# Changes to a helical minibinder against a Thalassospira polyisoprenoid-binding protein

The target was a polyisoprenoid-binding protein from the bacterium Thalassospira. Its site combined a leucine-bearing loop between strands, a polar patch at the start of a helix, and a tryptophan with neighboring glutamines.

Target sequence: MSQMKRKMLPALAVATTLAGFSGAVHAADPWVVEANDSEIEFKGTQLGAEFEGEFKSFTAEIVFSPDDLAGSSVEVLIDIASVDTENGDRDSQIVSPDWFDAAQWPTAKFATKSFSEIAPGKYEAVADLTIRDVTREVTLPFDLEIKGNEAEAKGTVTINRTDFGVGQGQWADTSQVGDPVTIEIEIEAKRP

Starting binder, 64 residues: SEEAMRAMQREVAKKMKELKARKAGLGQPVTAEDLKELFKQLREEFPGVDPYDILMEILKMYRQ

A model of the two together, with the target as the first chain:
Amino acid sequence: MSQMKRKMLPALAVATTLAGFSGAVHAADPWVVEANDSEIEFKGTQLGAEFEGEFKSFTAEIVFSPDDLAGSSVEVLIDIASVDTENGDRDSQIVSPDWFDAAQWPTAKFATKSFSEIAPGKYEAVADLTIRDVTREVTLPFDLEIKGNEAEAKGTVTINRTDFGVGQGQWADTSQVGDPVTIEIEIEAKRP
Amino acid sequence: SEEAMRAMQREVAKKMKELKARKAGLGQPVTAEDLKELFKQLREEFPGVDPYDILMEILKMYRQ
């Protein structure tokens, strides 16, 4: 199922009208995420033991061409309530006020600011990551393979949960629930 | 199972009480490393109990 919730800004869809039609066809190509073949997973630790989960629902607005990185951009909105760690009590805790507080901040947002190619097929995205009310810049290295109208991107980044206020009160003690969280993404997309 | 869960809870309470008494006798606090070792032991003893439930019981008893 296509999961595109919205474009960048509704106002722009119209005005252009006018004059900007050649600029409205951006230099880079639009891509549609194949939700059933794409994953956003994470790994953390509790008392030194790894646990993992995924966010089952997210949308992405993707404009990307390897030969036009300056015209490329990606915005991902992650539905926090879609978290699945295969334990319902843990899932409930993750969305609770001391953690993500999904009732107040139902989505996390990843919005790219720039791309660079480090080696053939290997890229970095500099992006703003917003979780709860906190925005931090991250660099996401990723591998990209494009075959015709299909693309697959795989990347990994580690963040510290306390930088975003995730796990407050008794959970601020990082000796019990680890601070580093490794986020692994695999995105498959098609060019219409 | 519910039976395995209750057995795990009883064992966590027992081992945590013993750990706290031992550390107090040495004039030492219970450390995160102590909790990691306890968790490792309990995972082996209760393989049919979800590790998250073991972790939460350990933290519950530690904080009492």
């Amino acid at each position: 199922m296509s999961q595109m919730k919205r474009k960048m800004l509704p106002a722009l869809a119209v005005a252009t009208t006018l004059a900007g039609f050649s600029g409205a066809v951006h230099a880079a190509d639009p891509w549609v995420v194949e939700a059933n073949d794409s994953e956003i997973e994470f790994k953390g630790t509790q008392l030194g033991a790894e646990f993992e989960g995924e966010f089952k629902s997210f949308t992405a607005e993707i404009v990307f061409s390897p030969d036009d990185l300056a015209g490329s951009s990606v915005e991902v909105l992650i539905d926090i309530a879609s978290v699945d760690t295969e334990n319902g009590d843990r899932d409930s805790q993750i969305v609770s006020p001391d953690w993500f507080d999904a009732a107040q901040w139902p989505t996390a947002k990843f919005a790219t600011k720039s791309f660079s190619e480090i080696a053939p097929g290997k890229y970095e995205a500099v992006a703003d990551l917003t979780i709860r009310d906190v925005t931090r810049e991250v660099t996401l290295p990723f591998d990209l393979e494009i075959k015709g109208n299909e693309a697959e991107a795989k990347g990994t980044v580690t963040i510290n949960r306390t930088d975003f206020g995730v796990g407050q009160g008794q959970w601020a003690d990082t000796s019990q629930v680890g601070d580093p969280v490794t986020i692994e993404i695999e995105i498959e997309a098609k060019r219409p | 199972s519910e039976e395995a869960m209750r057995a795990m809870q009883r064992e966590v309470a027992k081992k945590m009480k013993e750990l706290k008494a031992r550390k107090a006798g040495l004039g030492q606090p219970v450390t995160a490393e102590d909790l990691k070792e306890l968790f490792k032991q309990l995972r082996e003893e209760f393989p049919g109990v979800d590790p998250y439930d073991i972790l939460m019981e350990i933290l519950k008893m530690y904080r009492q």

All structures and binding outcomes here, however believable, were predicted rather than measured.

In the starting model, the binder's second helix rested Leu35, Lys36 and Phe39 against target Leu47. Its third helix set Tyr52 in the polar patch and brought Met56, Leu59 and Arg63 against target Trp171. Each round altered the current lead, initially this design.

## Round 1: Tyr52 to Asn

Changing binder Tyr52 to Asn was disfavored by the calculation. The tyrosine had lain against target Asn87, Asp89 and Arg90 and hydrogen-bonded to Gln93. The variant could not be placed reliably, perhaps because asparagine is too short to span that patch.

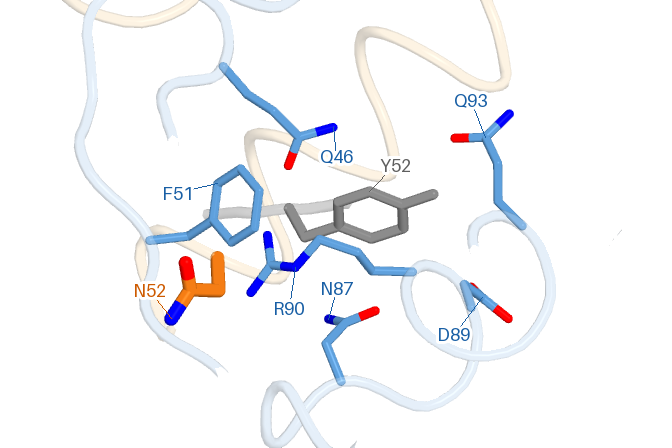
Binder Tyr52 (gray) to Asn (orange), with target residues in blue, including Asn87, Asp89, Arg90 and Gln93. These views use one predicted model apiece and draw its polar contacts as dashes; the description keeps to bonds found in a majority of the models.

## Round 2: Tyr52 to Arg

The calculation disfavored Tyr52 to Arg, and no dependable complex emerged. Arginine could in principle pair with target Asp89, but it gives up the aromatic ring and may bring positive charge near target Arg90.

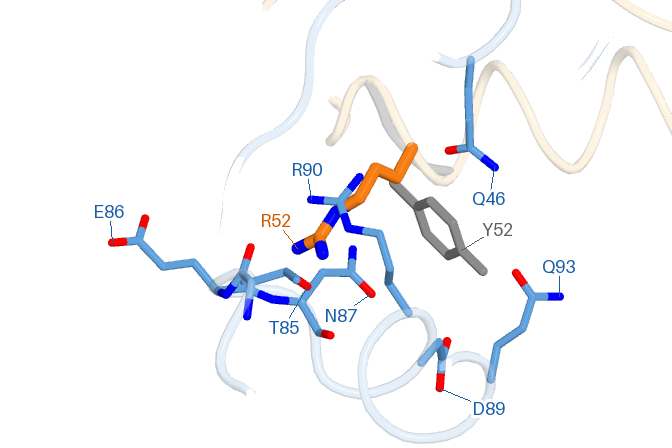
Tyr52 to Arg, overlaid on the earlier pose, near target Asp89, Arg90 and Gln93.

## Round 3: Positions 36, 50, 52 and 56

Together, Lys36 to Trp, Asp50 to Ser, Tyr52 to Asn and Met56 to Thr were disfavored. The old residues had touched every part of the site, including a hydrogen bond from binder Asp50 to target Asn87. The new arrangement was uncertain, and Asn52, already unfavorable alone, may have been explanation enough.

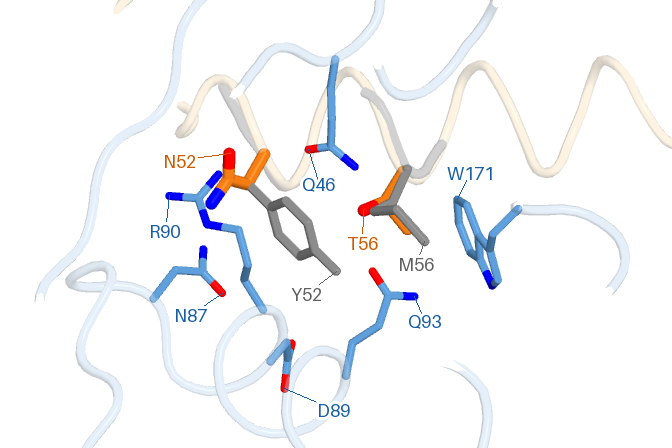
Tyr52 to Asn and Met56 to Thr, overlaid on the earlier pose, near target Asn87, Gln93 and Trp171.

## Round 4: Positions 50 and 56

Pairing Asp50 to Arg with Met56 to Tyr was disfavored, leaving the binding mode unresolved. One change reversed the charge of the loop residue bonded to target Asn87, and the other swapped a flexible chain for a ring beside target Trp171. Either could have been responsible.

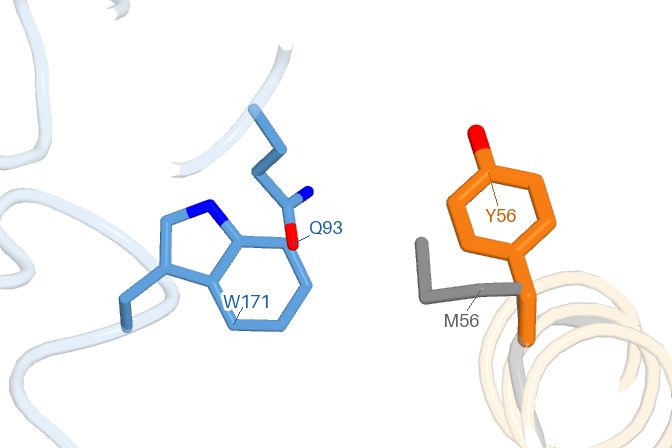
Met56 to Tyr, overlaid on the earlier pose, with target Gln93 and Trp171.

## Round 5: Positions 35, 39, 52 and 58

Leu35 to Met, Phe39 to Leu, Tyr52 to Ile and Ile58 to Leu were disfavored as a set, with no trustworthy placement. The side chains around target Leu47 stayed hydrophobic, but aromatic rings were lost both there and at the polar patch, suggesting that hydrophobicity alone was insufficient.

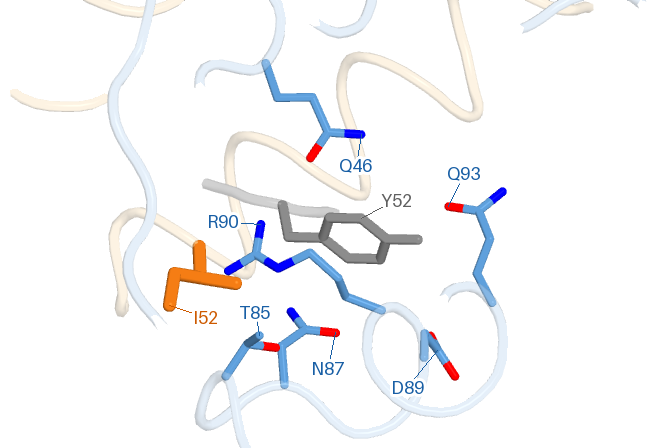
Tyr52 to Ile beside target Asn87, Asp89, Arg90 and Gln93.

## Round 6: Positions 32 and 59

The calculation disfavored Ala32 to His with Leu59 to His. Binder Ala32 had only grazed target Ser175, whereas Leu59 had nestled against target Trp171 and Gln176. A polar ring may have suited that spot poorly, though the model was too uncertain to tell.

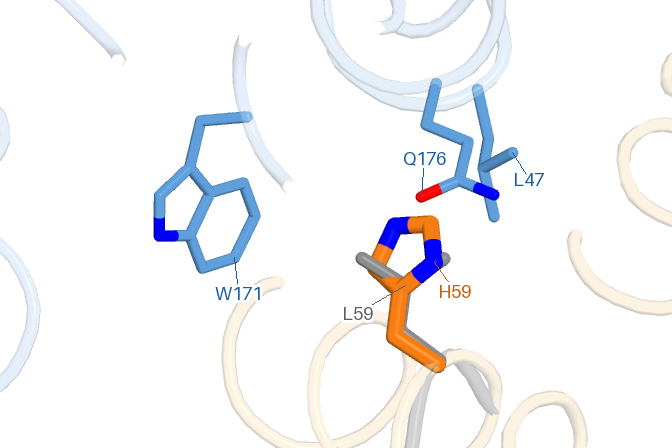
Leu59 to His, overlaid on the earlier pose, with target Leu47, Trp171 and Gln176.

## Round 7: Tyr52 to Trp

On its own, Tyr52 to Trp was disfavored and gave no well-defined complex. Tryptophan kept an aromatic face but was bulkier and lacked tyrosine's hydroxyl, so it may have fitted less well near target Gln93 in this background.

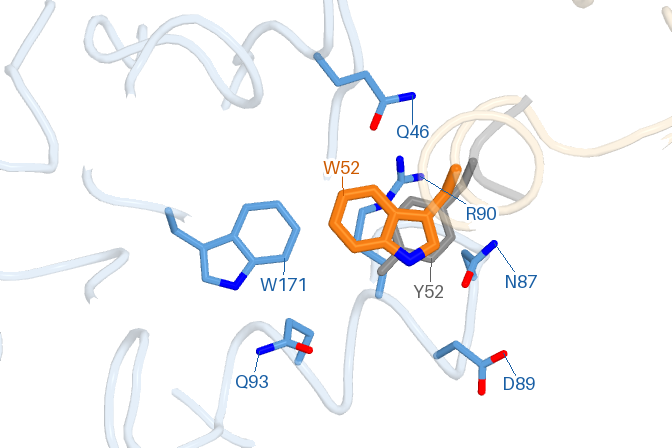
Tyr52 to Trp among target Asn87, Asp89, Arg90 and Gln93.

## Round 8: Positions 43 and 62

Arg43 to Ile with Tyr62 to Thr was strongly favored by the calculation and became the current lead. Local contacts did not explain this: binder residue 43 still only brushed target Ala49, and Thr62 lost a faint contact with target Gln176. Elsewhere, binder Phe39, Asp50 and Ile58 gained packing against target Gln46, Asn87 and Leu47, respectively, while Arg63 stopped leaning on target Gln170. The helices may have settled differently.

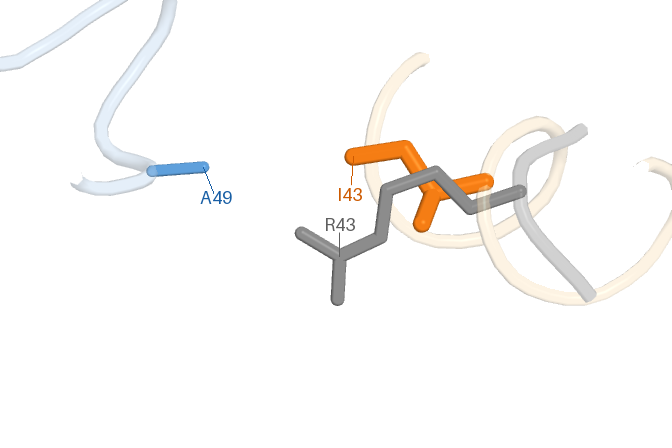
Arg43 to Ile beside target Ala49.

## Round 9: Leu59 to Tyr

Against the new lead, Leu59 to Tyr was strongly disfavored. The leucine had fitted against target Trp171 and Gln176, and the variant had no reliable position. As with histidine, a rigid, more polar ring probably fitted this space badly.

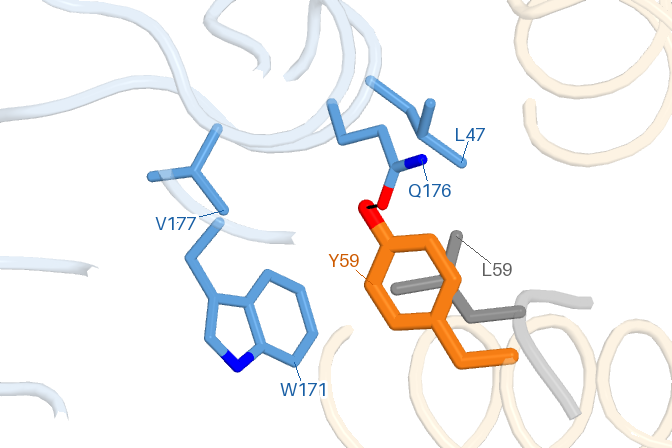
Leu59 to Tyr with target Leu47, Trp171, Gln176 and Val177.

## Round 10: Positions 39 and 56

The calculation strongly disfavored Phe39 to Thr combined with Met56 to Leu, and the docking became uncertain. Binder Phe39 had covered target Gln46, Leu47 and Ala49, a surface threonine could hardly match. Branching at position 56, beside target Trp171, may also have contributed.

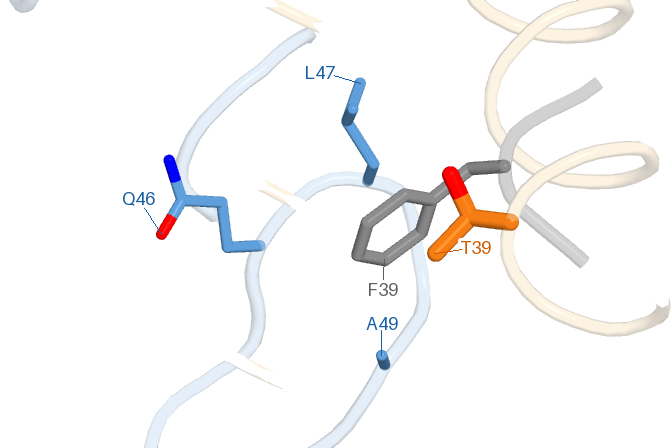
Phe39 to Thr facing target Gln46, Leu47 and Ala49.

## Round 11: Positions 39, 53, 56 and 58

The combination of Phe39 to Tyr, Asp53 to Tyr, Met56 to His and Ile58 to Thr was disfavored. Tyr39 added a hydrogen bond to target Gln46, and Tyr53 replaced a like-charge approach to target Asp89 with packing and a hydrogen bond. His56 and Thr58 kept their predecessors' partners, and binder Lys36 reached target Gly48, but Leu35 lost target Leu47. Poorer hydrophobic cover of that leucine may have outweighed the polar gains.

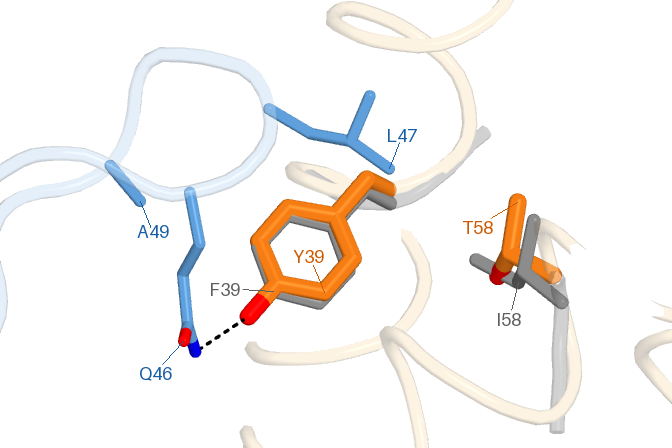
Phe39 to Tyr and Ile58 to Thr around target Gln46, Leu47 and Ala49.

## Round 12: Positions 39, 43, 50 and 53

Phe39 to Asn, Ile43 to Val, Asp50 to Thr and Asp53 to Gly were strongly disfavored together, with no clear binding geometry. Losing the ring over target Leu47 and putting glycine in a helix plausibly cost more than any relief of repulsion from target Asp89.

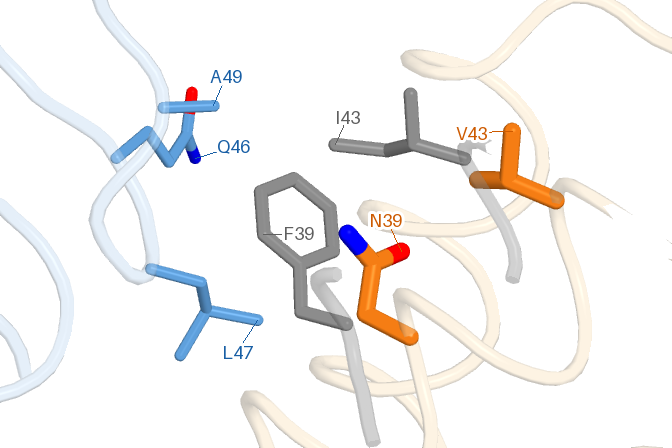
Phe39 to Asn and Ile43 to Val near target Gln46, Leu47 and Ala49.

## Round 13: Positions 51 and 58

Pro51 to Leu with Ile58 to Tyr was heavily disfavored by the calculation. The proline had scarcely met target Gln46, while the isoleucine had pressed against target Leu47. Tyrosine may have crowded that loop, but there was no dependable model to confirm it.

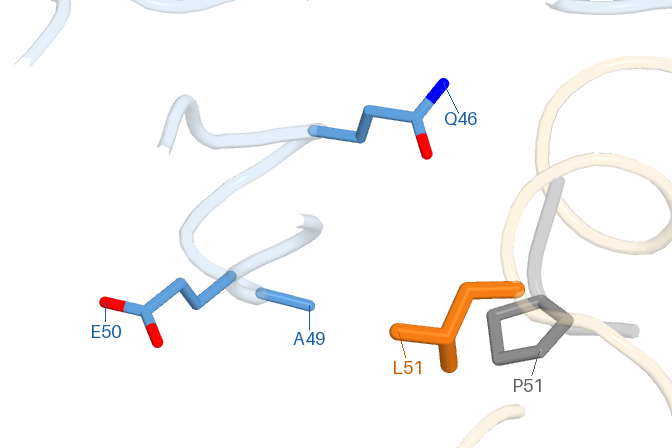
Pro51 to Leu near target Gln46, Ala49 and Glu50.

## Round 14: Leu55 to Phe

The calculation favored Leu55 to Phe, and the change was carried forward. In the current lead, the leucine had packed only against target Leu47. Phenylalanine kept that contact and reached target Gln46, Trp171, Gln176 and Val177, apparently filling the space between the leucine loop and the tryptophan region.

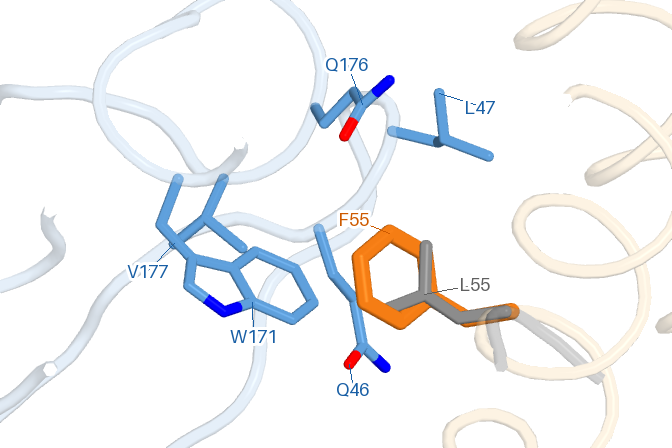
Leu55 to Phe among target Gln46, Leu47, Trp171, Gln176 and Val177.

## Round 15: Positions 43, 51, 58 and 62

Ile43 to Arg, Pro51 to Asp, Ile58 to Val and Thr62 to Tyr were jointly favored and became the current lead. Val58 stayed against target Leu47, while the other three made only glancing contacts. Binder Arg63 gained packing on target Gln170 and a hydrogen bond to Gln176. No single change could take the credit, but both round 8 changes had been reversed, so neither was required in this setting.

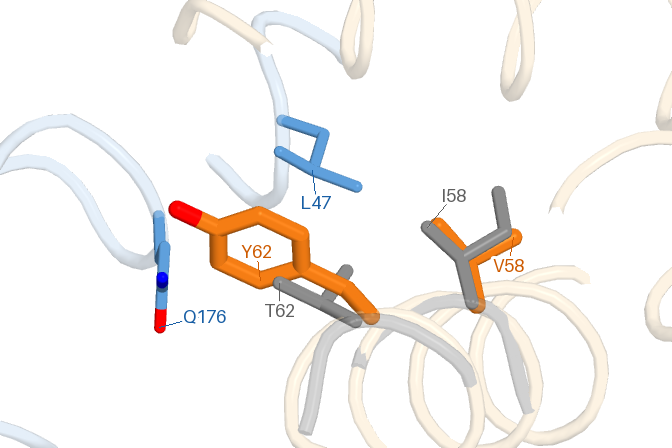
Ile58 to Val and Thr62 to Tyr with target Leu47 and Gln176.

## Round 16: Positions 39, 52, 56 and 58

The calculation was roughly indifferent to Phe39 to Met, Tyr52 to Trp, Met56 to Lys and Val58 to Ile together, so the lead stood. Met39 held target Leu47 and Ala49 but lost Gln46, and Ile58 still met Leu47. Trp52 covered the polar patch, hydrogen-bonding to target Asp89 instead of Gln93. Lys56 traded target Trp171 for a salt bridge with Asp89, which binder Asp53 no longer approached closely. Gains and losses may have canceled.

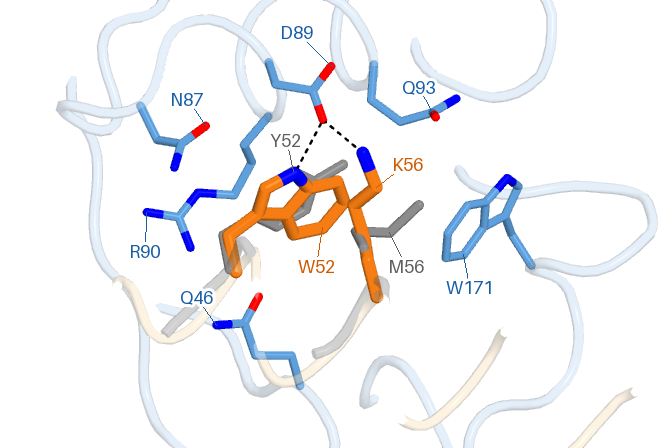
Tyr52 to Trp and Met56 to Lys near target Asp89, Gln93 and Trp171.

## Round 17: Positions 36 and 39

Lys36 to Val with Phe39 to Val was disfavored. Val36 preserved the contacts with target Leu47 and Gly48, but Val39 kept only Leu47, losing Gln46 and Ala49. Binder Phe55 also lost target Gln176. New packing by binder Arg43 and Leu59 on target Ala49 and Leu47 apparently did not compensate.

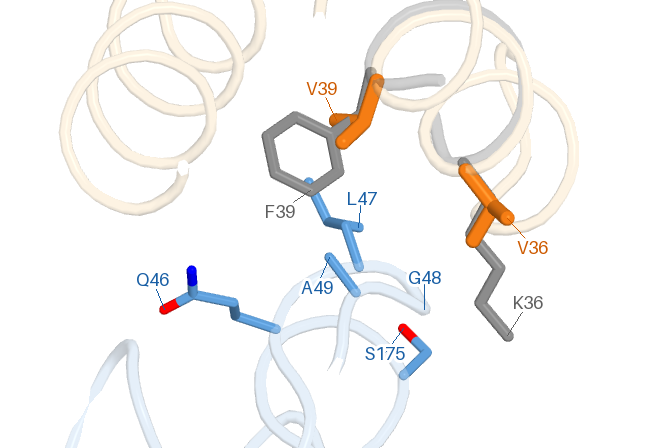
Lys36 to Val and Phe39 to Val beside target Gln46, Leu47, Gly48 and Ala49.

## What this target wants from a binder

The best design came from round 15 and was strongly favored over the start. Its net changes were Pro51 to Asp, Leu55 to Phe and Ile58 to Val, and its interface was predicted with confidence.

Final sequence: SEEAMRAMQREVAKKMKELKARKAGLGQPVTAEDLKELFKQLREEFPGVDDYDIFMEVLKMYRQ

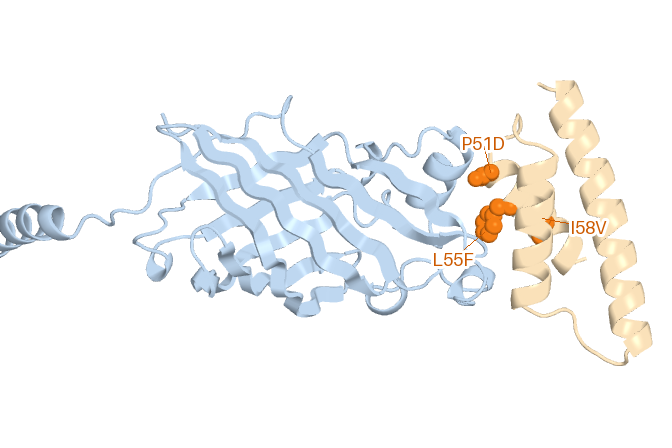
The final complex, with the target pale blue, the binder pale orange and side chains that differ from the start as orange spheres.

The predictions favored enclosing target Leu47 with binder Leu35, Lys36, a large hydrophobic residue at 39 and an aliphatic one at 58. Phenylalanine at 55, linking that loop to target Trp171, was the only change favored in isolation. They also favored Tyr52 on the polar patch and Leu59 beside the tryptophan. The best model retained Met56 against that tryptophan, with hydrogen bonds from Asp50 to target Asn87 and from Arg63 to target Gln170 and Gln176.

The calculations argued against nonaromatic residues at 52, where even tryptophan was tolerated only alongside other changes, and against polar rings at 59. Small or polar residues at 39, and threonine or tyrosine at 58, also looked best avoided, though they were tested only in combinations. Binder Asp53 remained near target Asp89, and neither set that replaced it was favored. Overall, predicted binding seemed to depend more on well-fitted packing than on added polar bonds.